The target is the flagellar protein FliJ from Chromobacteriaceae: MNPPIRQLDLLLTLRRRDGEKLETELAAKRRLQERYRRNIERLEQLNAASGATAAAGHPALAMNCAGYKSHLAGLKQTQQQDLRLAEADAEVSRGRLEAARRREEQVRQLREALALDWRHQMQRAEQKRTDETAGQAWLRGRGAW

The starting design is a helical minibinder of 63 residues: STEEELERLAREGNFSEAKKVMLKNPEKTFDFMADFVVELMKENPELGKKLKDFAEDFLFEVA

A model of the two together, with the target as the first chain:
Amino acid sequence: MNPPIRQLDLLLTLRRRDGEKLETELAAKRRLQERYRRNIERLEQLNAASGATAAAGHPALAMNCAGYKSHLAGLKQTQQQDLRLAEADAEVSRGRLEAARRREEQVRQLREALALDWRHQMQRAEQKRTDETAGQAWLRGRGAW
Amino acid sequence: STEEELERLAREGNFSEAKKVMLKNPEKTFDFMADFVVELMKENPELGKKLKDFAEDFLFEVA
Repeated sequence: MNPPIRQLDLLLTLRRRDGEKLETELAAKRRLQERYRRNIERLEQLNAASGATAAAGHPALAMNCAGYKSHLAGLKQTQQQDLRLAEADAEVSRGRLEAARRREEQVRQLREALALDWRHQMQRAEQKRTDETAGQAWLRGRGAW
Repeated sequence: STEEELERLAREGNFSEAKKVMLKNPEKTFDFMADFVVELMKENPELGKKLKDFAEDFLFEVA
């Protein structure tokens, strides 16, 4: 009996495309996380730089730096909240990709098992046909005696 | 014909009845249904995805 190898290969093609789509989605979500992380890092650097200006002992600059630092802290807090949301979203996406890869592997393993079993059946059938052909050739050769 | 019945059941999303029909001749009907996944994906992607899952699950169960 012919195993459904062609049909399983069609289904595997669809499964591979699903996985590629999810990989692309996850990569985009990871790039968004990196953007937020870089923004937070920049805000931290700006806050550190404004502290150095205040340390230079300029009272009017010190007052302006405090308002500026407060503004930077607010922006950083917003980016941190967005980062936490993006991290949660990427984690959900990673789980979907892992599930899709597991399912694809299960179908691939079934396809390979059926293909291997079919090959063994064909080898046994070929050996039986070879033995029958050799017997017939021997019988035909008897007529030359 | 059995193939016309399976197409109708798949388009209706009635996989429980499709399974009963397929169990009568699993090898032939699986081949038909697996090929039909590609056609149904073009017509109704959400239903095509469900048929894909169903066809694979069917084969895992009877193998």

The site on FliJ takes in the loop residues N2, P3 and P4 and two helical stretches, from R6 to D18 and from R103 to L114. It mixes hydrophobic side chains (L8, L10, L11, L14, V107, L110 and L114) with polar and charged ones (R6, Q7, R15, D18, R103 and Q106). All structures and outcomes here are computed predictions, and none comes from an experiment. Each step makes a variant of the best design so far and ranks it against that design.

What happens when D31M replaces an aspartate in the binder's third helix with methionine? The variant is a poorer predicted binder than the start. Neither can be placed reliably on FliJ, so there are no contacts to explain the difference. Exchanging a charge for a flexible hydrophobic side chain does not help here, and D31 stays.

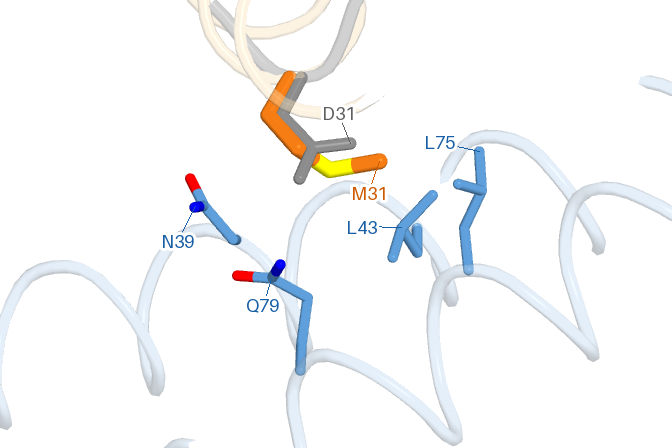
D31M is shown near target N39, L43, L75 and Q79, with the old binder laid onto the new pose, the old side chain gray, the new one orange and the target's residues blue. Each close-up shows one of several predicted models, with close polar atoms joined by dashes; the discussion ignores those that don't recur across predictions.

How does the design fare with E56Y, which puts tyrosine in place of a glutamate in the fourth helix? The modelled interface deteriorates. A flexible acid becomes a bulky, neutral ring, but with the binder's position uncertain both before and after, the loss cannot be traced to any contact. The starting design is kept.

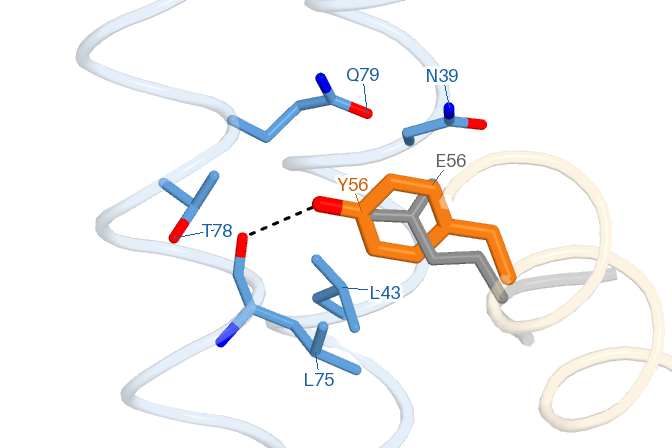
E56Y appears with target N39, L43, L75, T78 and Q79, with the old binder superimposed on the new pose.

Does E27V, from glutamate to valine in the third helix, make a better or a poorer predicted binder? It makes a poorer one. Valine branches close to the backbone and generally suits helices less well than glutamate, which may contribute. Neither model gives trustworthy contacts to judge by, and the mutation is dropped.

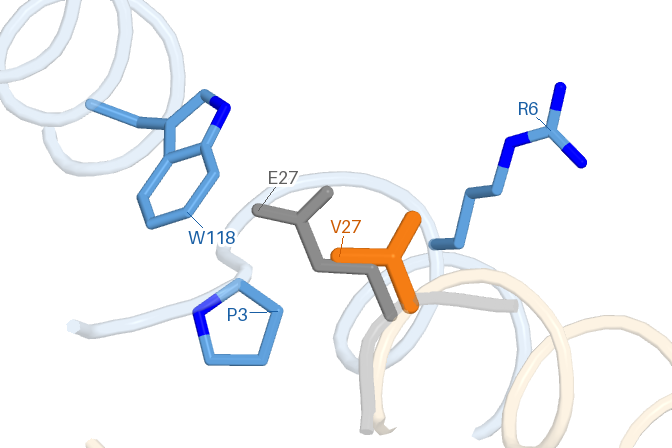
E27V is drawn with target P3, R6 and W118, with the old binder laid onto the new pose.

What does an aromatic ring do at binder position 31, through D31Y? Predicted binding is poorer than for the start, which remains the best design so far. Again the binder has no well-defined placement. Methionine and tyrosine are both larger than aspartate, so added bulk may be unhelpful here, though no contact supports that inference.

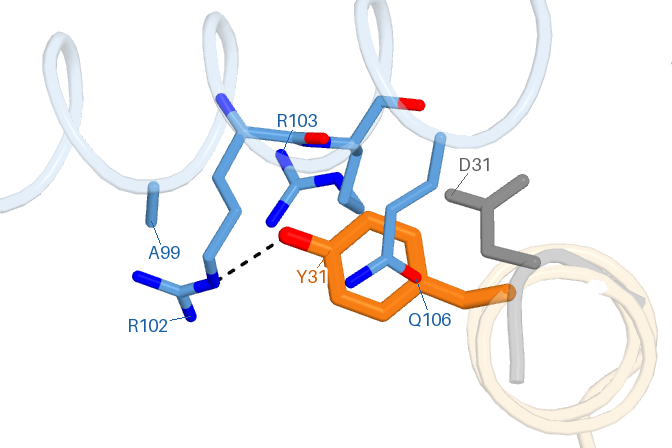
D31Y is shown with target A99, R102, R103 and Q106, with the old binder overlaid on the new pose.

What follows from K52M, which turns a lysine in the fourth helix into methionine? The modelled interface improves. The binder, previously of uncertain position, now settles on FliJ with M52 against target L11, L14 and R15. Methionine keeps much of lysine's reach without its charge, so it plausibly suits the leucines better and avoids repulsion from the arginine. K52M is carried forward.

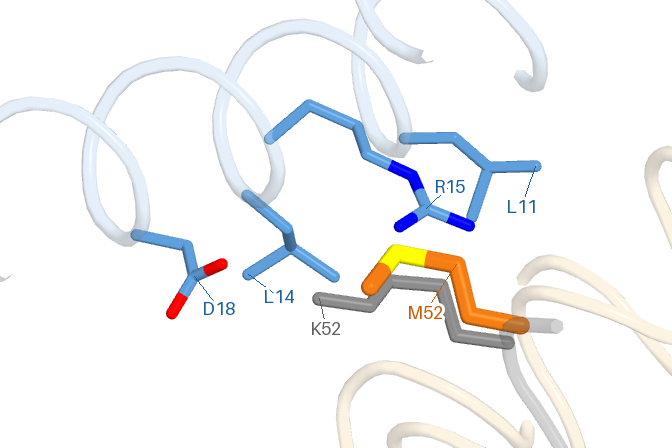
K52M is seen beside target L11, L14, R15 and D18.

How does methionine serve one helical turn along, in E56M? The result is a poorer predicted binder than the best design so far. Binder E56 forms salt bridges with target R15 and R103 and rests against R103 and V107. In the variant, the binder sits differently and M56 meets target Q7 and L10 instead. The acid probably helps set the binder's orientation by pairing with the arginines, which methionine cannot do. E56 is retained.

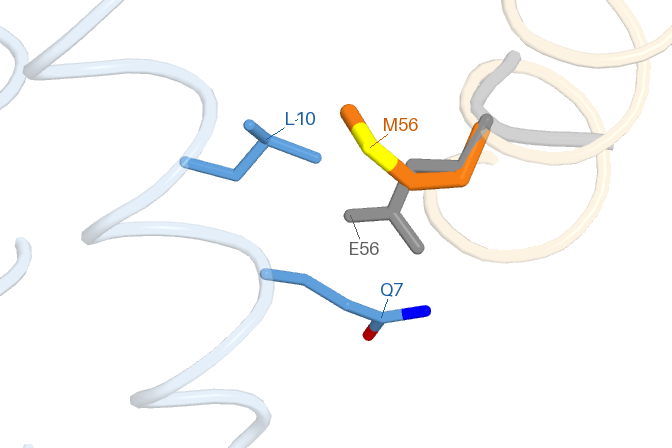
E56M appears with target Q7 and L10, with the old binder laid onto the new pose.

What is the effect of L59I, which swaps a fourth-helix leucine for its isomer? The modelled interface deteriorates sharply. Binder L59 nestles against target P4, L8 and L110, whereas the I59 variant has no dependable placement. The two side chains match in size and are both hydrophobic, so shape is the likely issue: isoleucine branches nearer the backbone and may fit this patch, or its own helix, less well. Leucine stays.

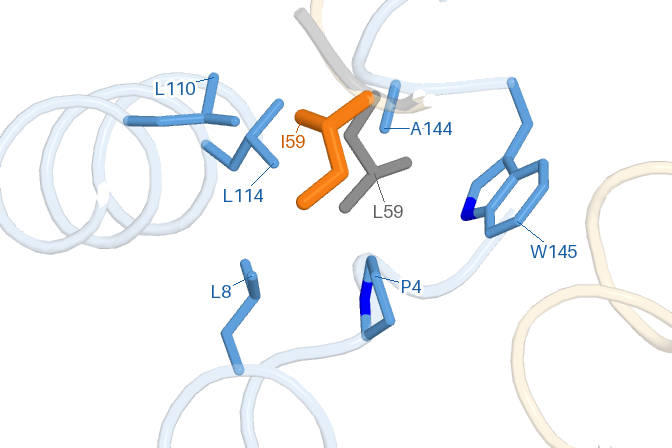
L59I is drawn with target P4, L8, L110 and L114, with the variant laid onto the earlier design's pose.

Where does D53Q, from aspartate to glutamine in the fourth helix, leave the design? It leaves a far poorer predicted binder. Binder D53 makes a salt bridge with target R15 and a backbone hydrogen bond with target R103, and after the mutation the arrangement of the complex becomes uncertain. Glutamine can still form hydrogen bonds, but it is longer and neutral, which suggests that the charge or short reach of aspartate matters. D53 is kept.

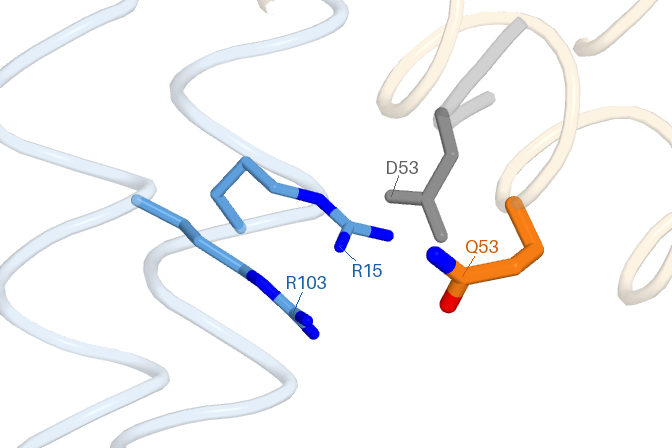
D53Q is shown alongside target R15 and R103.

How does the design respond to D31S, which puts serine in the third helix? It becomes a better predicted binder. Both D31 and S31 lie against target Q7, so the contacts alone do not explain the gain. A small, neutral, polar side chain may sit more comfortably there. That would fit the poorer results for methionine and tyrosine, although those variants also lacked K52M. The best design so far is now D31S/K52M.

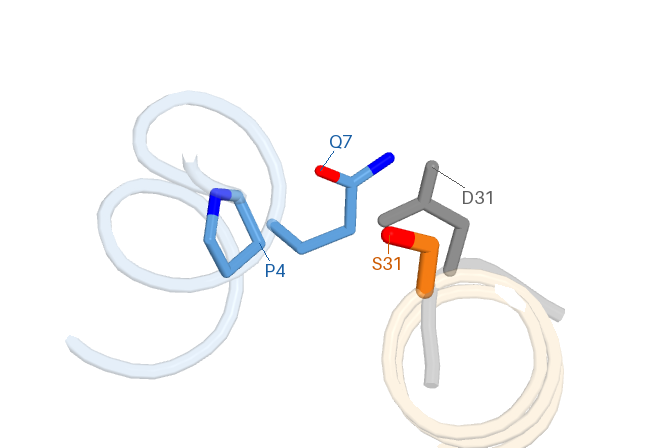
D31S is seen with target P4 and Q7.

What comes of D57E, which lengthens an acidic side chain in the fourth helix by one carbon? The modelled interface deteriorates greatly. Binder D57 forms a salt bridge with target R103, while the glutamate variant cannot be positioned with confidence. Since the charge is unchanged, the pairing seems to depend on where the carboxylate is held. The mutation is set aside.

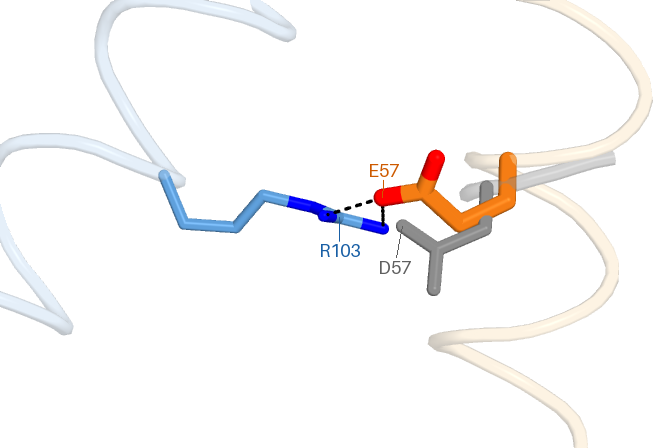
D57E appears next to target R103.

What if E56W brings tryptophan to the fourth helix? The variant is a much poorer predicted binder. In the best design so far, E56 lies against target L11, R103 and V107 and pairs its charge with R15 and R103. With W56, no reliable binding arrangement remains. Tyrosine, methionine and tryptophan all lose to glutamate here, suggesting that extra hydrophobic surface cannot make up for the missing acid. E56 stays.

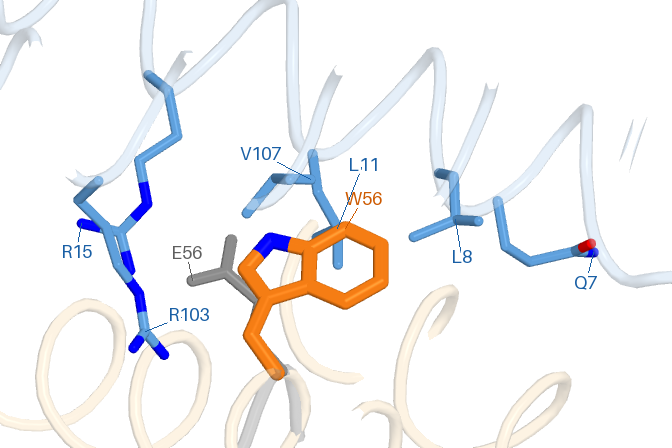
E56W is shown with target Q7, L8, L11, R15, R103 and V107, with the variant superimposed on the earlier design's pose.

How does leucine compare with aspartate at binder position 57, in D57L? Predicted binding is far poorer. Leucine cannot form the salt bridge that D57 makes with target R103, and the binder loses its well-defined place. Taken with the glutamate result, this suggests that the position needs both a negative charge and a short side chain. D57 is retained.

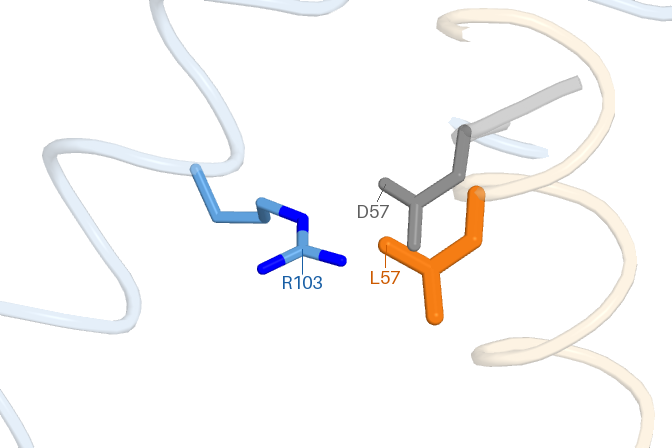
D57L is drawn beside target R103.

What does E27R, a charge reversal in the third helix, do to the design? The modelled interface improves. Binder E27 only grazes target M1 and N2, whereas R27 donates a hydrogen bond to the backbone of N2 and leans on P4. Arginine's length and hydrogen-bonding tip appear to suit this loop, and valine, tried earlier, offers neither. The best design so far becomes E27R/D31S/K52M.

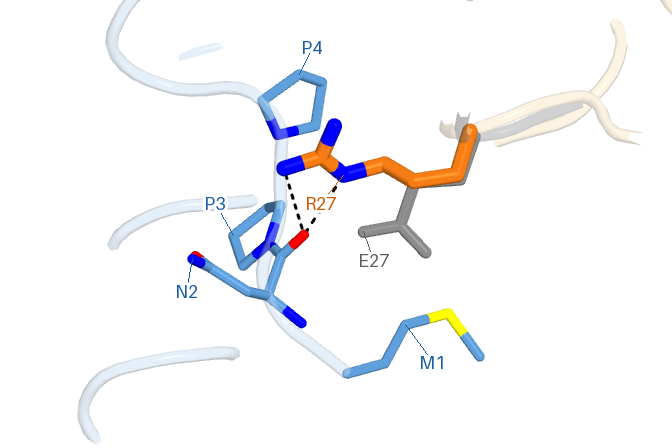
E27R is seen with target M1, N2, P3 and P4.

What happens when M52Q puts a polar amide at binder position 52? Predicted binding is about unchanged. Q52 keeps methionine's packing against target L11, L14 and R15 and adds a hydrogen bond to the backbone of L11. Elsewhere, binder R27 loses its contact with target P4, so gain and loss may offset each other. The position seems to accept a flexible, uncharged side chain even when it is polar. With no clear advantage to glutamine, M52 stays.

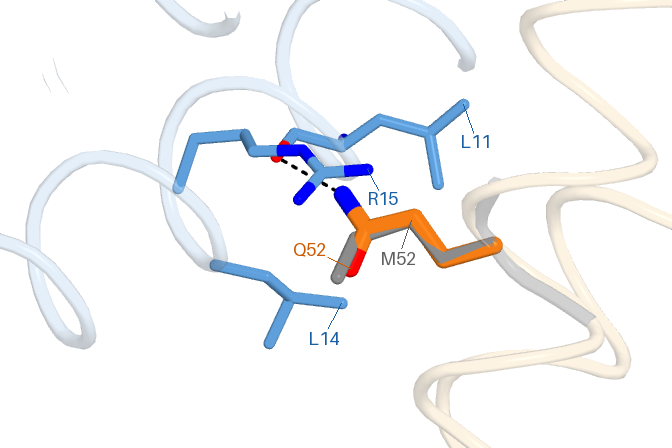
M52Q appears with target L11, L14 and R15.

And how does the same position take phenylalanine, in M52F? The modelled interface deteriorates severely. Where M52 fits against target L11, L14 and R15, the F52 variant has no trustworthy placement at all. Given that glutamine is tolerated, hydrophobicity alone is unlikely to be what this spot rewards. A broad, rigid ring probably cannot adapt to it as the slimmer side chains do. Methionine is kept.

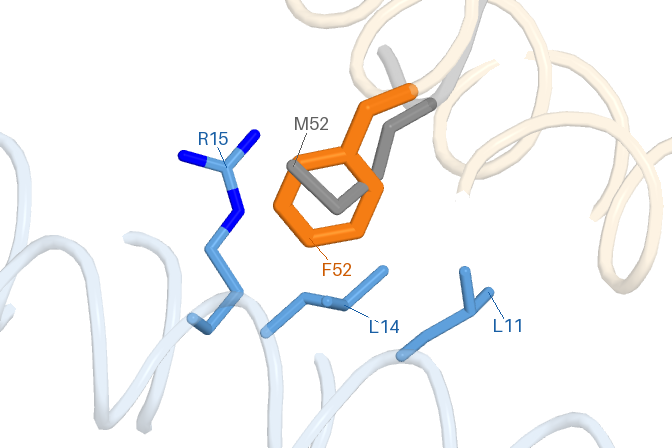
M52F is shown near target L11, L14 and R15.

What is the result of K49Q, which replaces a fourth-helix lysine with glutamine? The modelled interface holds roughly level. The salt bridge from binder K49 to target D18 becomes a hydrogen bond from Q49 to the same residue. A neutral polar partner for D18 therefore seems sufficient, but it brings no clear gain, and K49 remains.

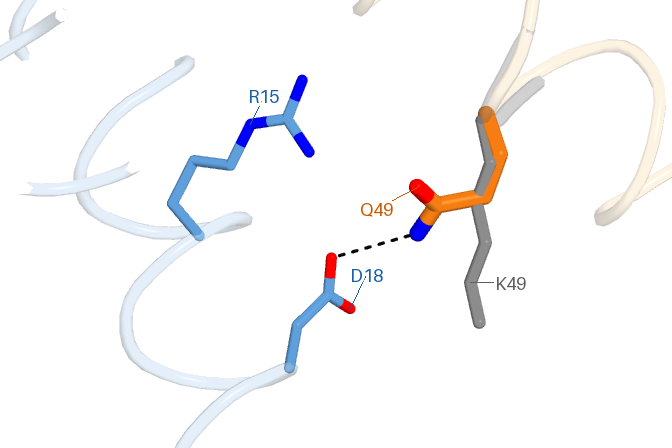
K49Q is drawn with target R15 and D18.

The best design overall is E27R/D31S/K52M, a far better predicted binder than the start, with a confidently modelled interface: STEEELERLAREGNFSEAKKVMLKNPRKTFSFMADFVVELMKENPELGKKLMDFAEDFLFEVA

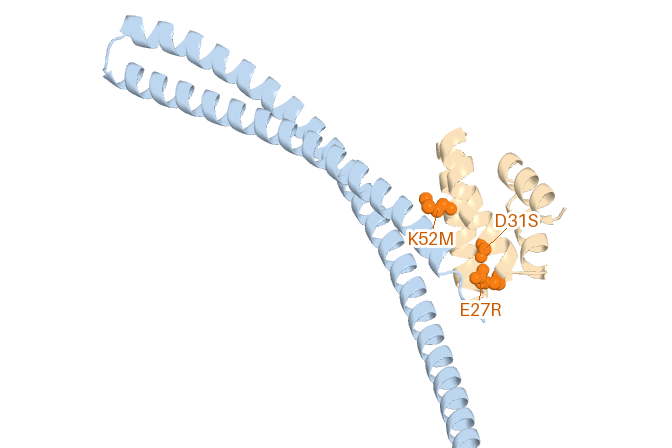
The whole complex is shown with the target pale blue, the binder pale orange and the side chains of E27R/D31S/K52M as orange spheres.

Against this site on FliJ, the predictions favor a binder that sets acids opposite the arginines and well-fitted nonpolar side chains opposite the leucines. On the binder's fourth helix, D53 pairs with target R15, D57 with target R103, and E56 with both. Position 52 does best with a flexible, uncharged side chain, methionine or glutamine, against target L11, L14 and R15. Position 59 favors leucine against target L8 and L110, while position 49 can meet target D18 with either lysine or glutamine.

On the third helix, the predictions favor arginine at 27, reaching the target's N-terminal loop, and a small serine at 31, beside target Q7. Other binder residues complete the modelled interface, although no step tests them. F30 lies against target P4, A34 against Q7 and L11, V37 against L11, V38 against L10, and the fourth helix's F60 against Q106, V107 and L110, while D35 forms a salt bridge with target R6.

The changes to avoid in the binder, by these predictions, are removing the acid at 53, 56 or 57, placing lysine or phenylalanine at 52, adding bulk at 31, and putting valine at 27. Swaps that look conservative also call for care, since D57E and L59I preserve charge and hydrophobic character respectively, yet each gives a far poorer predicted binder.